Biochemist: The target is a DUF835 domain-containing protein from Acidiplasma.

Target sequence: MGFLRIIKTDRSSINSLLSRYKIGKILISDGIILDKTVLNYNVKIQRVLTPYQLENILINSHEGSFLIVISTITLESWDTMELSVVSDLIRRMVAYGNDIVINLAGPETLNCEMIQ

Starting nanobody, numbered sequentially along the chain: DVQLVESGGGLVQPGGSLRLSCAASGRTDNIKAMGWFRQAPGKAREFVVAISPDGLESDAVSLEGRFTISRDNAKNTVYLQINSLRPEDTAVYYCASRTSGPIFTIIAADKYDYWGQGTLVTVSS

This is the structural model for those sequences.
């Protein structure tokens, strides 16, 4: 059994999450810009534009530990039924031993930290 | 239907602690998440913390870990432990529950189906 944590951030940085959690792959929604210091970690980075794409990436990924960063604006634009499918997938992945952290990012705070 | 009753609010000094309780009754077998929101005078309702029966925990980072949620499944009760209280924590605290929805919306107040009447926390010296 892995763990699942959802974090609402106003001021948290991606580096803080990477130092706290052992992450193999970062998935970032549209509008998220990562600081170059993320490259100091042994992580794979992939952009996600749609819930369907997120589902496909997770199904085909074997890193075992994921950080999913979604801006709240992007999340509000995504279809609820497609999000429910991804939500069910994530719960199953955690049950099979994956660790998943989801960062629900506000545009002003996280974007400022990530613009660097 | 689910009924939620908050208790434990009151007047405290800065730096103090409070423990709020939310007892759920009615169709509690269908609850998929319970959470705490707060509303200070003149402000929008704000997400604080949430917990689900399957171990999902969620919180607002701006609260700096001072707010901890826990659940007693036998009593259908969730607790909010508030430590290091500050004047800006003064608000009406609401318990809420929901019966469905994807994990991505656990912080969204409009996705919660049932709400308590609220309990007032006042922090002043």
């Amino acid at each position: 059994m892995g763990f699942l944590r959802i974090i609402k951030t106003d001021r948290s940085s991606i580096n803080s999450l990477l130092s706290r959690y052992k992450i193999g792959k970062i998935l970032i929604s549209d509008g998220i810009i990562l600081d170059k210091t993320v490259l100091n970690y042994n992580v794979k980075i992939q952009r996600v534009l749609t819930p369907y794409q997120l589902e496909n990436i997770l199904i085909n990924s074997h890193e075992g530990s994921f950080l999913i960063v979604i801006s709240t604006i992007t999340l509000e634009s995504w279809d609820t039924m497609e999000l429910s499918v991804v939500s069910d997938l994530i719960r199953r992945m955690v049950a099979y031993g994956n660790d998943i952290v989801i960062n629900l990012a506000g545009p002003e705070t996280l974007n400022c930290e990530m613009i660097q | 239907d689910v009924q939620l009753v908050e208790s434990g609010g009151g007047l405290v000094q800065p730096g103090g602690s409070l423990r709020l309780s939310c007892a759920a009754s009615g169709r509690t077998d269908n609850i998929k998440a319970m959470g705490w929101f707060r509303q200070a005078p003149g402000k929008a309702r704000e997400f604080v913390v949430a917990i689900s029966p399957d171990g999902l925990e969620s919180d607002a980072v701006s609260l700096e870990g001072r707010f901890t949620i826990s659940r007693d499944n036998a009593k259908n009760t969730v607790y909010l432990q508030i430590n290091s209280l500050r004047p800006e924590d003064t608000a009406v605290y609401y318990c809420a529950s929901r019966t469905s929805g994807p994990i991505f919306t656990i912080i969204a107040a409009d996705k919660y189906d049932y709400w308590g009447q609220g309990t007032l926390v006042t922090v002043s010296s």

Structural biologist: All structures and outcomes here are computed, with each substitution's effect inferred from a predicted interface rather than measured.

Biochemist: What does G55A do in the nanobody's CDR2?

Structural biologist: Gly55 has no stable contact with the target. The candidate ranks about level with the start. Alanine finds no partner either, and although nearby backbone hydrogen bonds rearrange, the gains and losses apparently cancel.

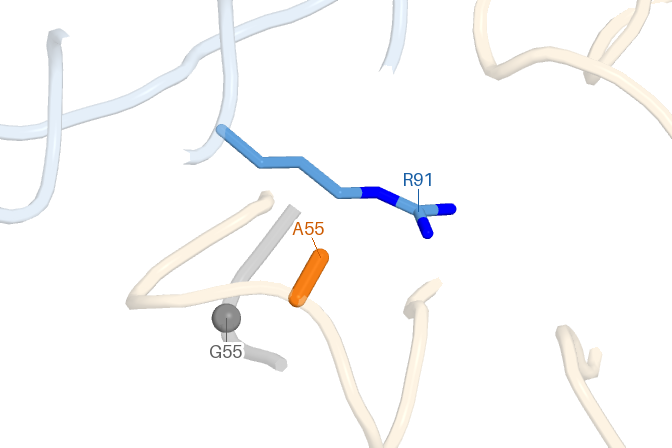
G55A near target Arg91, with the old binder laid onto the new pose, the old side chain gray, the new one orange and target residues blue. Throughout, dashed lines are the polar contacts of just the one model drawn; a bond that most other predictions lack is treated as absent in the text.

Biochemist: And D54N, next door?

Structural biologist: Asp54 forms a salt bridge with the target's Arg91. The predicted effect is neutral. Neutral asparagine loses that contact and the pose shifts, so the bridge seems dispensable in this design.

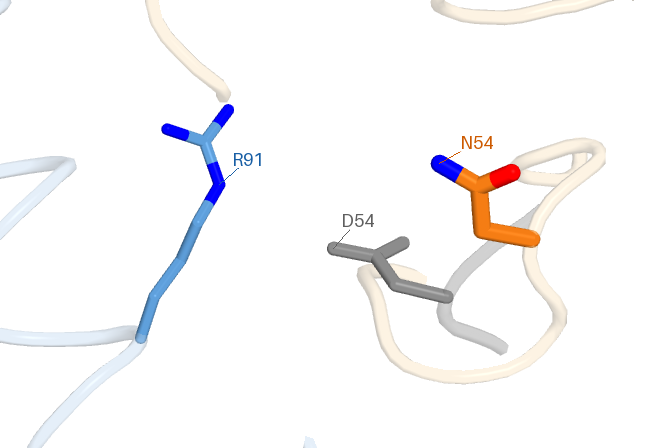
D54N beside target Arg91.

Biochemist: What about F104Y in CDR3?

Structural biologist: Phe104 nestles among the target's Ile70, Leu75, Leu83, Val86, Ser87, Ile90 and Ile102. This candidate is predicted to bind far worse, and no reliable pose emerges. The largely hydrophobic pocket probably has neither room nor a hydrogen-bond partner for tyrosine's hydroxyl.

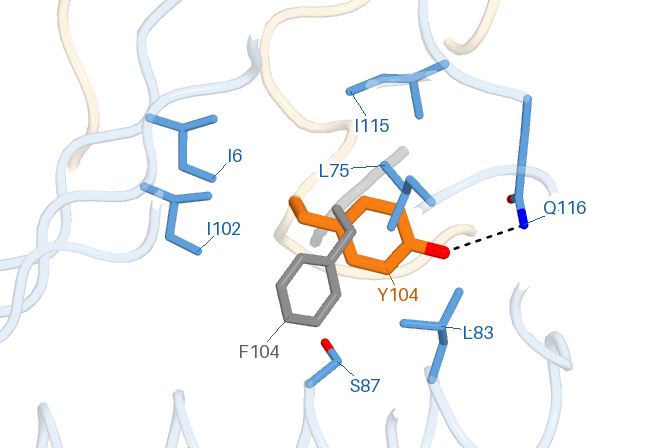
F104Y with target residues including Leu75, Leu83, Ser87 and Ile102.

Biochemist: How does I107Q fare?

Structural biologist: Ile107, also in CDR3, rests against the target's Lys8 and Leu104. The ranking hardly moves. Glutamine only grazes target Ile6, Ile7 and Lys8, suggesting that the original packing contributes little.

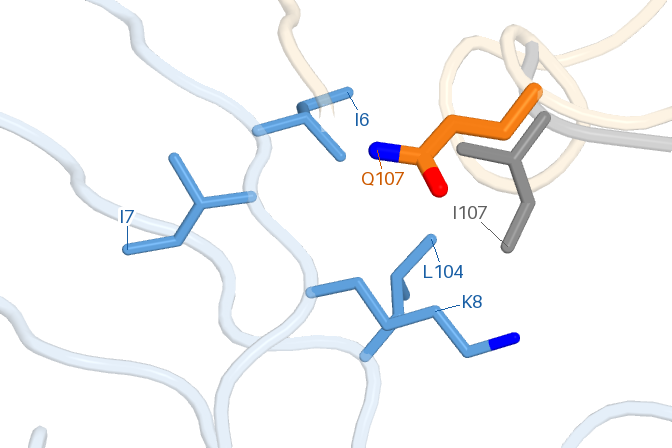
I107Q near target Ile6, Ile7, Lys8 and Leu104.

Biochemist: What happens with F104V?

Structural biologist: This again replaces the ring in the hydrophobic pocket. The candidate ranks lower than the start. Valine reaches only target Leu83, the pose shifts, and the binder's Ile103 loses target Ile90 and Ile102. Valine is nonpolar, but likely too small to fill the space.

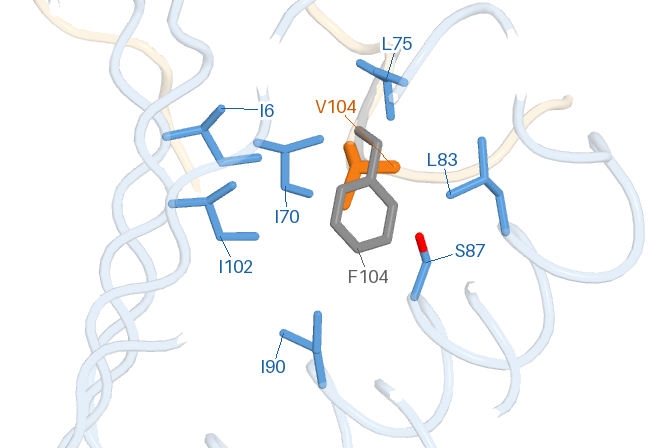
F104V with target residues including Ile70, Leu75, Leu83 and Ile90.

Biochemist: And its neighbor, with I103T?

Structural biologist: Ile103 lies against the target's Leu4, Ile6, Ser87, Ile90 and Ile102, and its backbone hydrogen-bonds to Ser87. The predicted effect is strongly negative. The binder's placement becomes uncertain, plausibly because threonine brings a hydroxyl into mostly nonpolar surroundings.

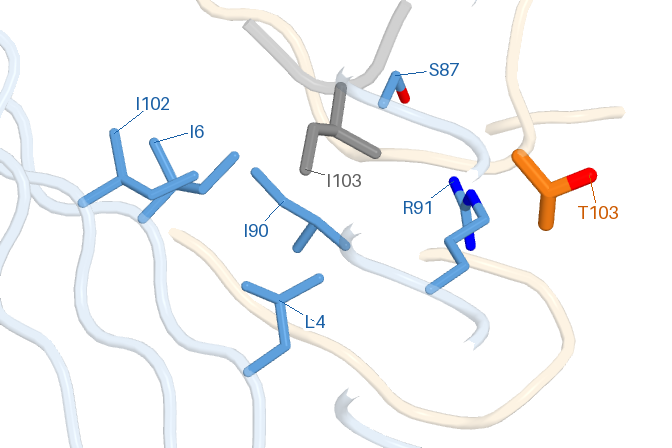
I103T laid onto the earlier design's pose, with target residues including Leu4, Ile6, Ser87 and Ile90.

Biochemist: What does G55L give?

Structural biologist: It replaces the CDR2 glycine that has no steady partner. Predicted binding is essentially unchanged. Leucine reaches the target's Met1, but a contact with the probably mobile end of the chain may be worth little.

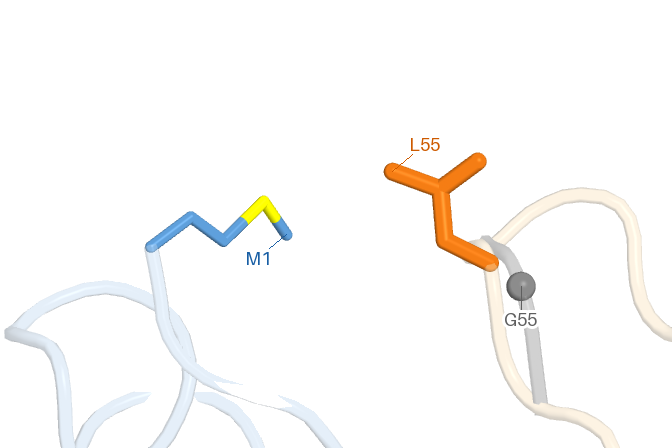
G55L beside target Met1.

Biochemist: How about P102I in CDR3?

Structural biologist: Pro102 touches the target's helical Leu83. This candidate is expected to be a stronger binder and becomes the best design so far. Isoleucine spreads across target Thr80, Leu83 and Ser84, while the binder's Gly101 gains a backbone hydrogen bond to target Arg91. Wider coverage of the helix probably outweighs the contacts lost elsewhere.

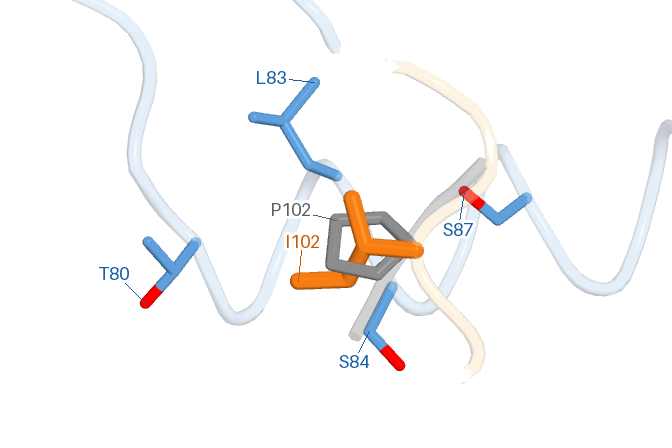
P102I with target Thr80, Leu83, Ser84 and Ser87.

Biochemist: With P102I carried forward, what does S52L do?

Structural biologist: Ser52 in CDR2 makes no lasting target contact. The candidate ranks alongside the best design so far, so serine stays. Leucine also finds nothing to hold in this pose.

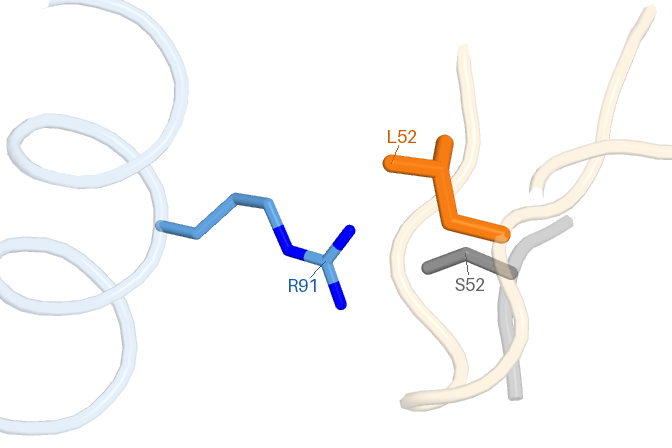
S52L near target Arg91.

Biochemist: And D59Y?

Structural biologist: Asp59 in CDR2 now only brushes the target's Arg5, Ile6 and Ile7. There is no appreciable predicted effect. Tyrosine merely skims target Ile6, so its ring seems to add no useful packing.

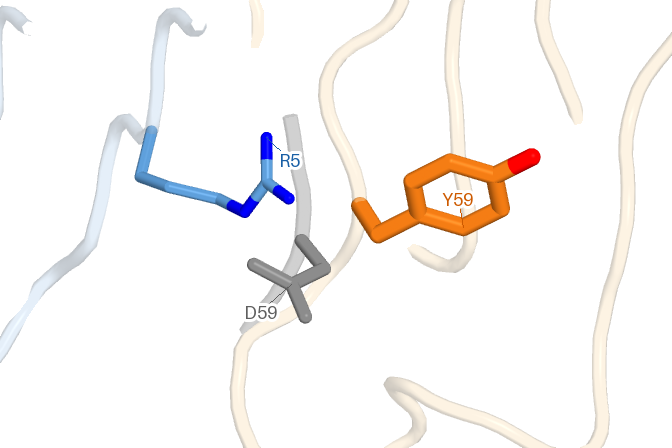
D59Y near target Arg5.

Biochemist: What about G101S in CDR3?

Structural biologist: Gly101 hydrogen-bonds through its backbone to the target's Arg91. The candidate is predicted to bind about equally well. Serine keeps that bond, which needs no particular side chain.

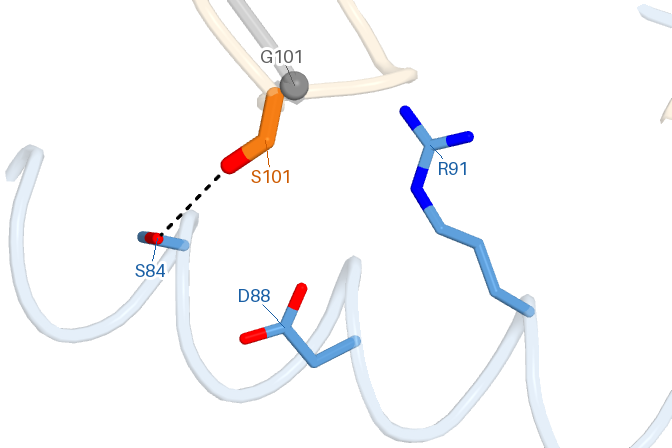
G101S with target Ser84, Asp88 and Arg91.

Biochemist: How does S58V turn out?

Structural biologist: Ser58 in CDR2 is in only faint contact with Leu4 and Ile6 on a target strand. The candidate ranks much higher and is now the best design so far. Valine packs against both. The binder's Asp59 gains a backbone hydrogen bond with target Leu4, and framework Phe47 and Val61 pick up target Ile6 and Arg5, respectively, though the binder's Leu56 and Ile107 lose some packing. Valine is hydrophobic and favors strand geometry, so it probably helps CDR2 pair with the target's strand.

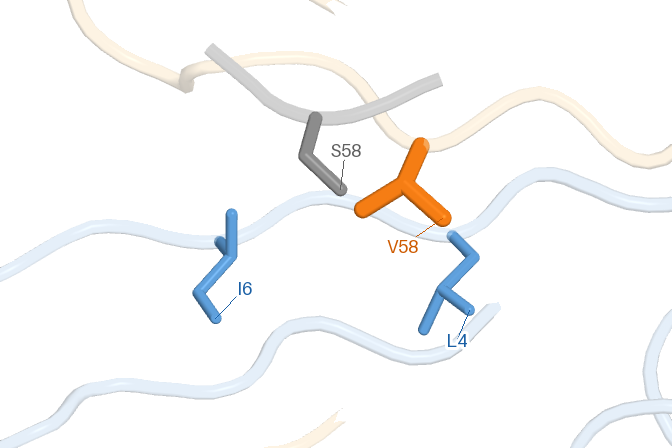
S58V with target Leu4 and Ile6.

Biochemist: What does S52L do on top of P102I+S58V?

Structural biologist: Ser52 still has no steady partner. Here the predicted effect is positive, making this the best design so far. Leucine lies against the target's Arg91, which forms a salt bridge with the binder's Asp54 again and releases its Gly101. The binder's Phe104 also reaches target Leu54. Since the same substitution was neutral before S58V, that valine likely repositions CDR2 enough to bring leucine within reach.

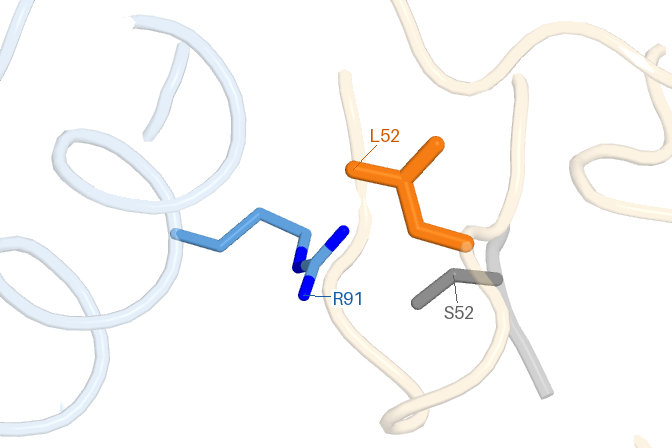
S52L and target Arg91.

Biochemist: Keeping those substitutions, what about I103Y?

Structural biologist: Ile103 now contacts the target's Leu4, Ser87 and Ile90, retaining its backbone bond to Ser87. This candidate is expected to be a much weaker binder. Tyrosine also reaches target Ile6, Arg91 and Ile102 and hydrogen-bonds to Ser87's backbone, but the pose shifts. The binder's Phe47 loses target Ile6, and its Leu52 and Leu56 lose Arg91. The bulky ring apparently makes its own contacts at the expense of others.

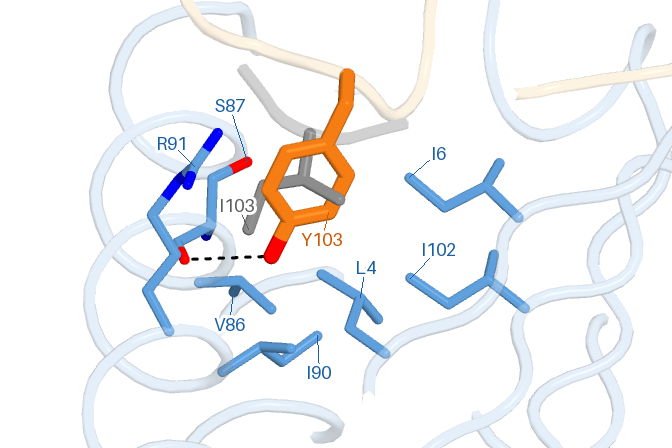
I103Y with target residues including Leu4, Ile6, Ser87, Ile90 and Arg91.

Biochemist: And I103V?

Structural biologist: It shortens that same isoleucine by one carbon. The ranking holds steady, and isoleucine stays. Valine preserves the packing on target Leu4, Ser87 and Ile90, plus the backbone bond. Threonine is similar in size, so polarity was probably its problem, although it was tried in an earlier design.

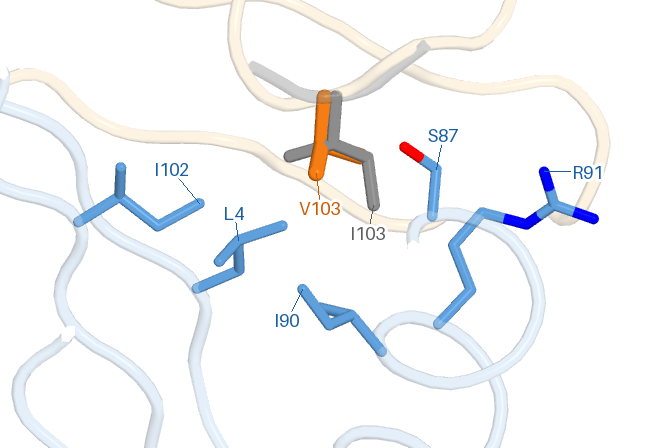
I103V with target residues including Leu4, Ser87 and Ile90.

Biochemist: What comes of L56R in CDR2?

Structural biologist: Leu56 now leans on the target's Arg91 and Val94. The candidate ranks far below the best design so far. Arginine keeps only the Val94 contact, and the binder's Asp54 loses its salt bridge to Arg91. Because losing that bridge cost little earlier, the likelier causes are lost packing and a positive charge placed beside another.

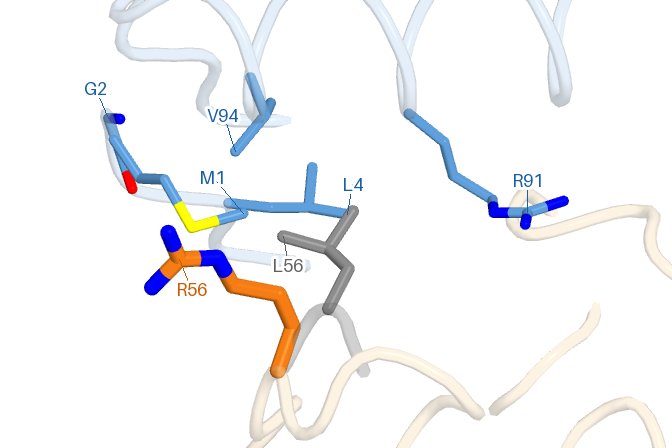
L56R with target residues including Leu4, Arg91 and Val94.

Biochemist: And D59T?

Structural biologist: Asp59 pairs backbone to backbone with the target's Leu4 and Ile6. Predicted binding stays about the same, so aspartate remains. Threonine keeps the pairing and touches target Arg5, with small contact changes elsewhere. The backbone appears to matter more than the side chain here.

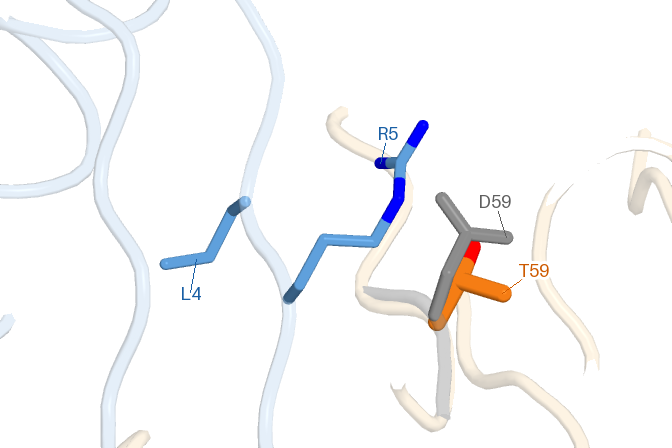
D59T with target Leu4 and Arg5.

Biochemist: Which design is best overall?

Structural biologist: S52L+S58V+P102I, which ranks far above the start and has a confidently predicted interface.

Its sequence: DVQLVESGGGLVQPGGSLRLSCAASGRTDNIKAMGWFRQAPGKAREFVVAILPDGLEVDAVSLEGRFTISRDNAKNTVYLQINSLRPEDTAVYYCASRTSGIIFTIIAADKYDYWGQGTLVTVSS

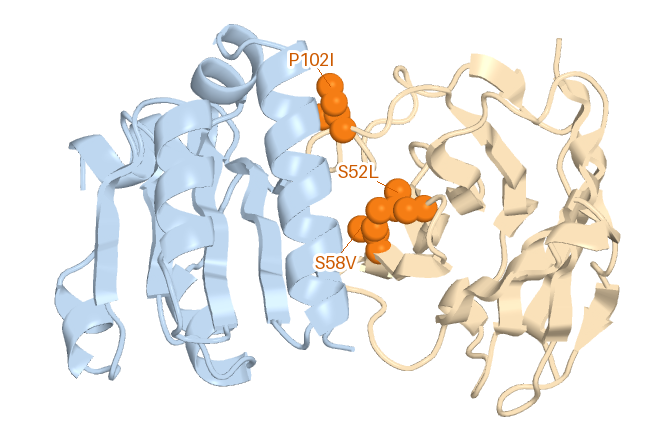
The whole final complex, with the target pale blue, the binder pale orange and side chains that differ from the start as orange spheres.

Biochemist: What does this target want from a binder?

Structural biologist: The predictions favor a hydrophobic CDR3 anchor. That means phenylalanine at binder position 104, in the pocket lined by target Ile70, Leu75, Leu83, Val86 and Ile90, a compact isoleucine or valine at 103, and isoleucine at 102 along the helix around target Leu83.

In CDR2 they favor valine at 58 against target Leu4 and Ile6, with backbone pairing through binder positions 59 and 61. With that valine in place, leucines at 52 and 56 suit target Arg91, probably by packing along its nonpolar stem. Binder positions 54, 55, 59, 101 and 107 tolerate the substitutions tried.

The predictions argue against tyrosine or a small side chain at 104, a polar or bulky one at 103, and a positive charge at 56 beside the target's Arg91.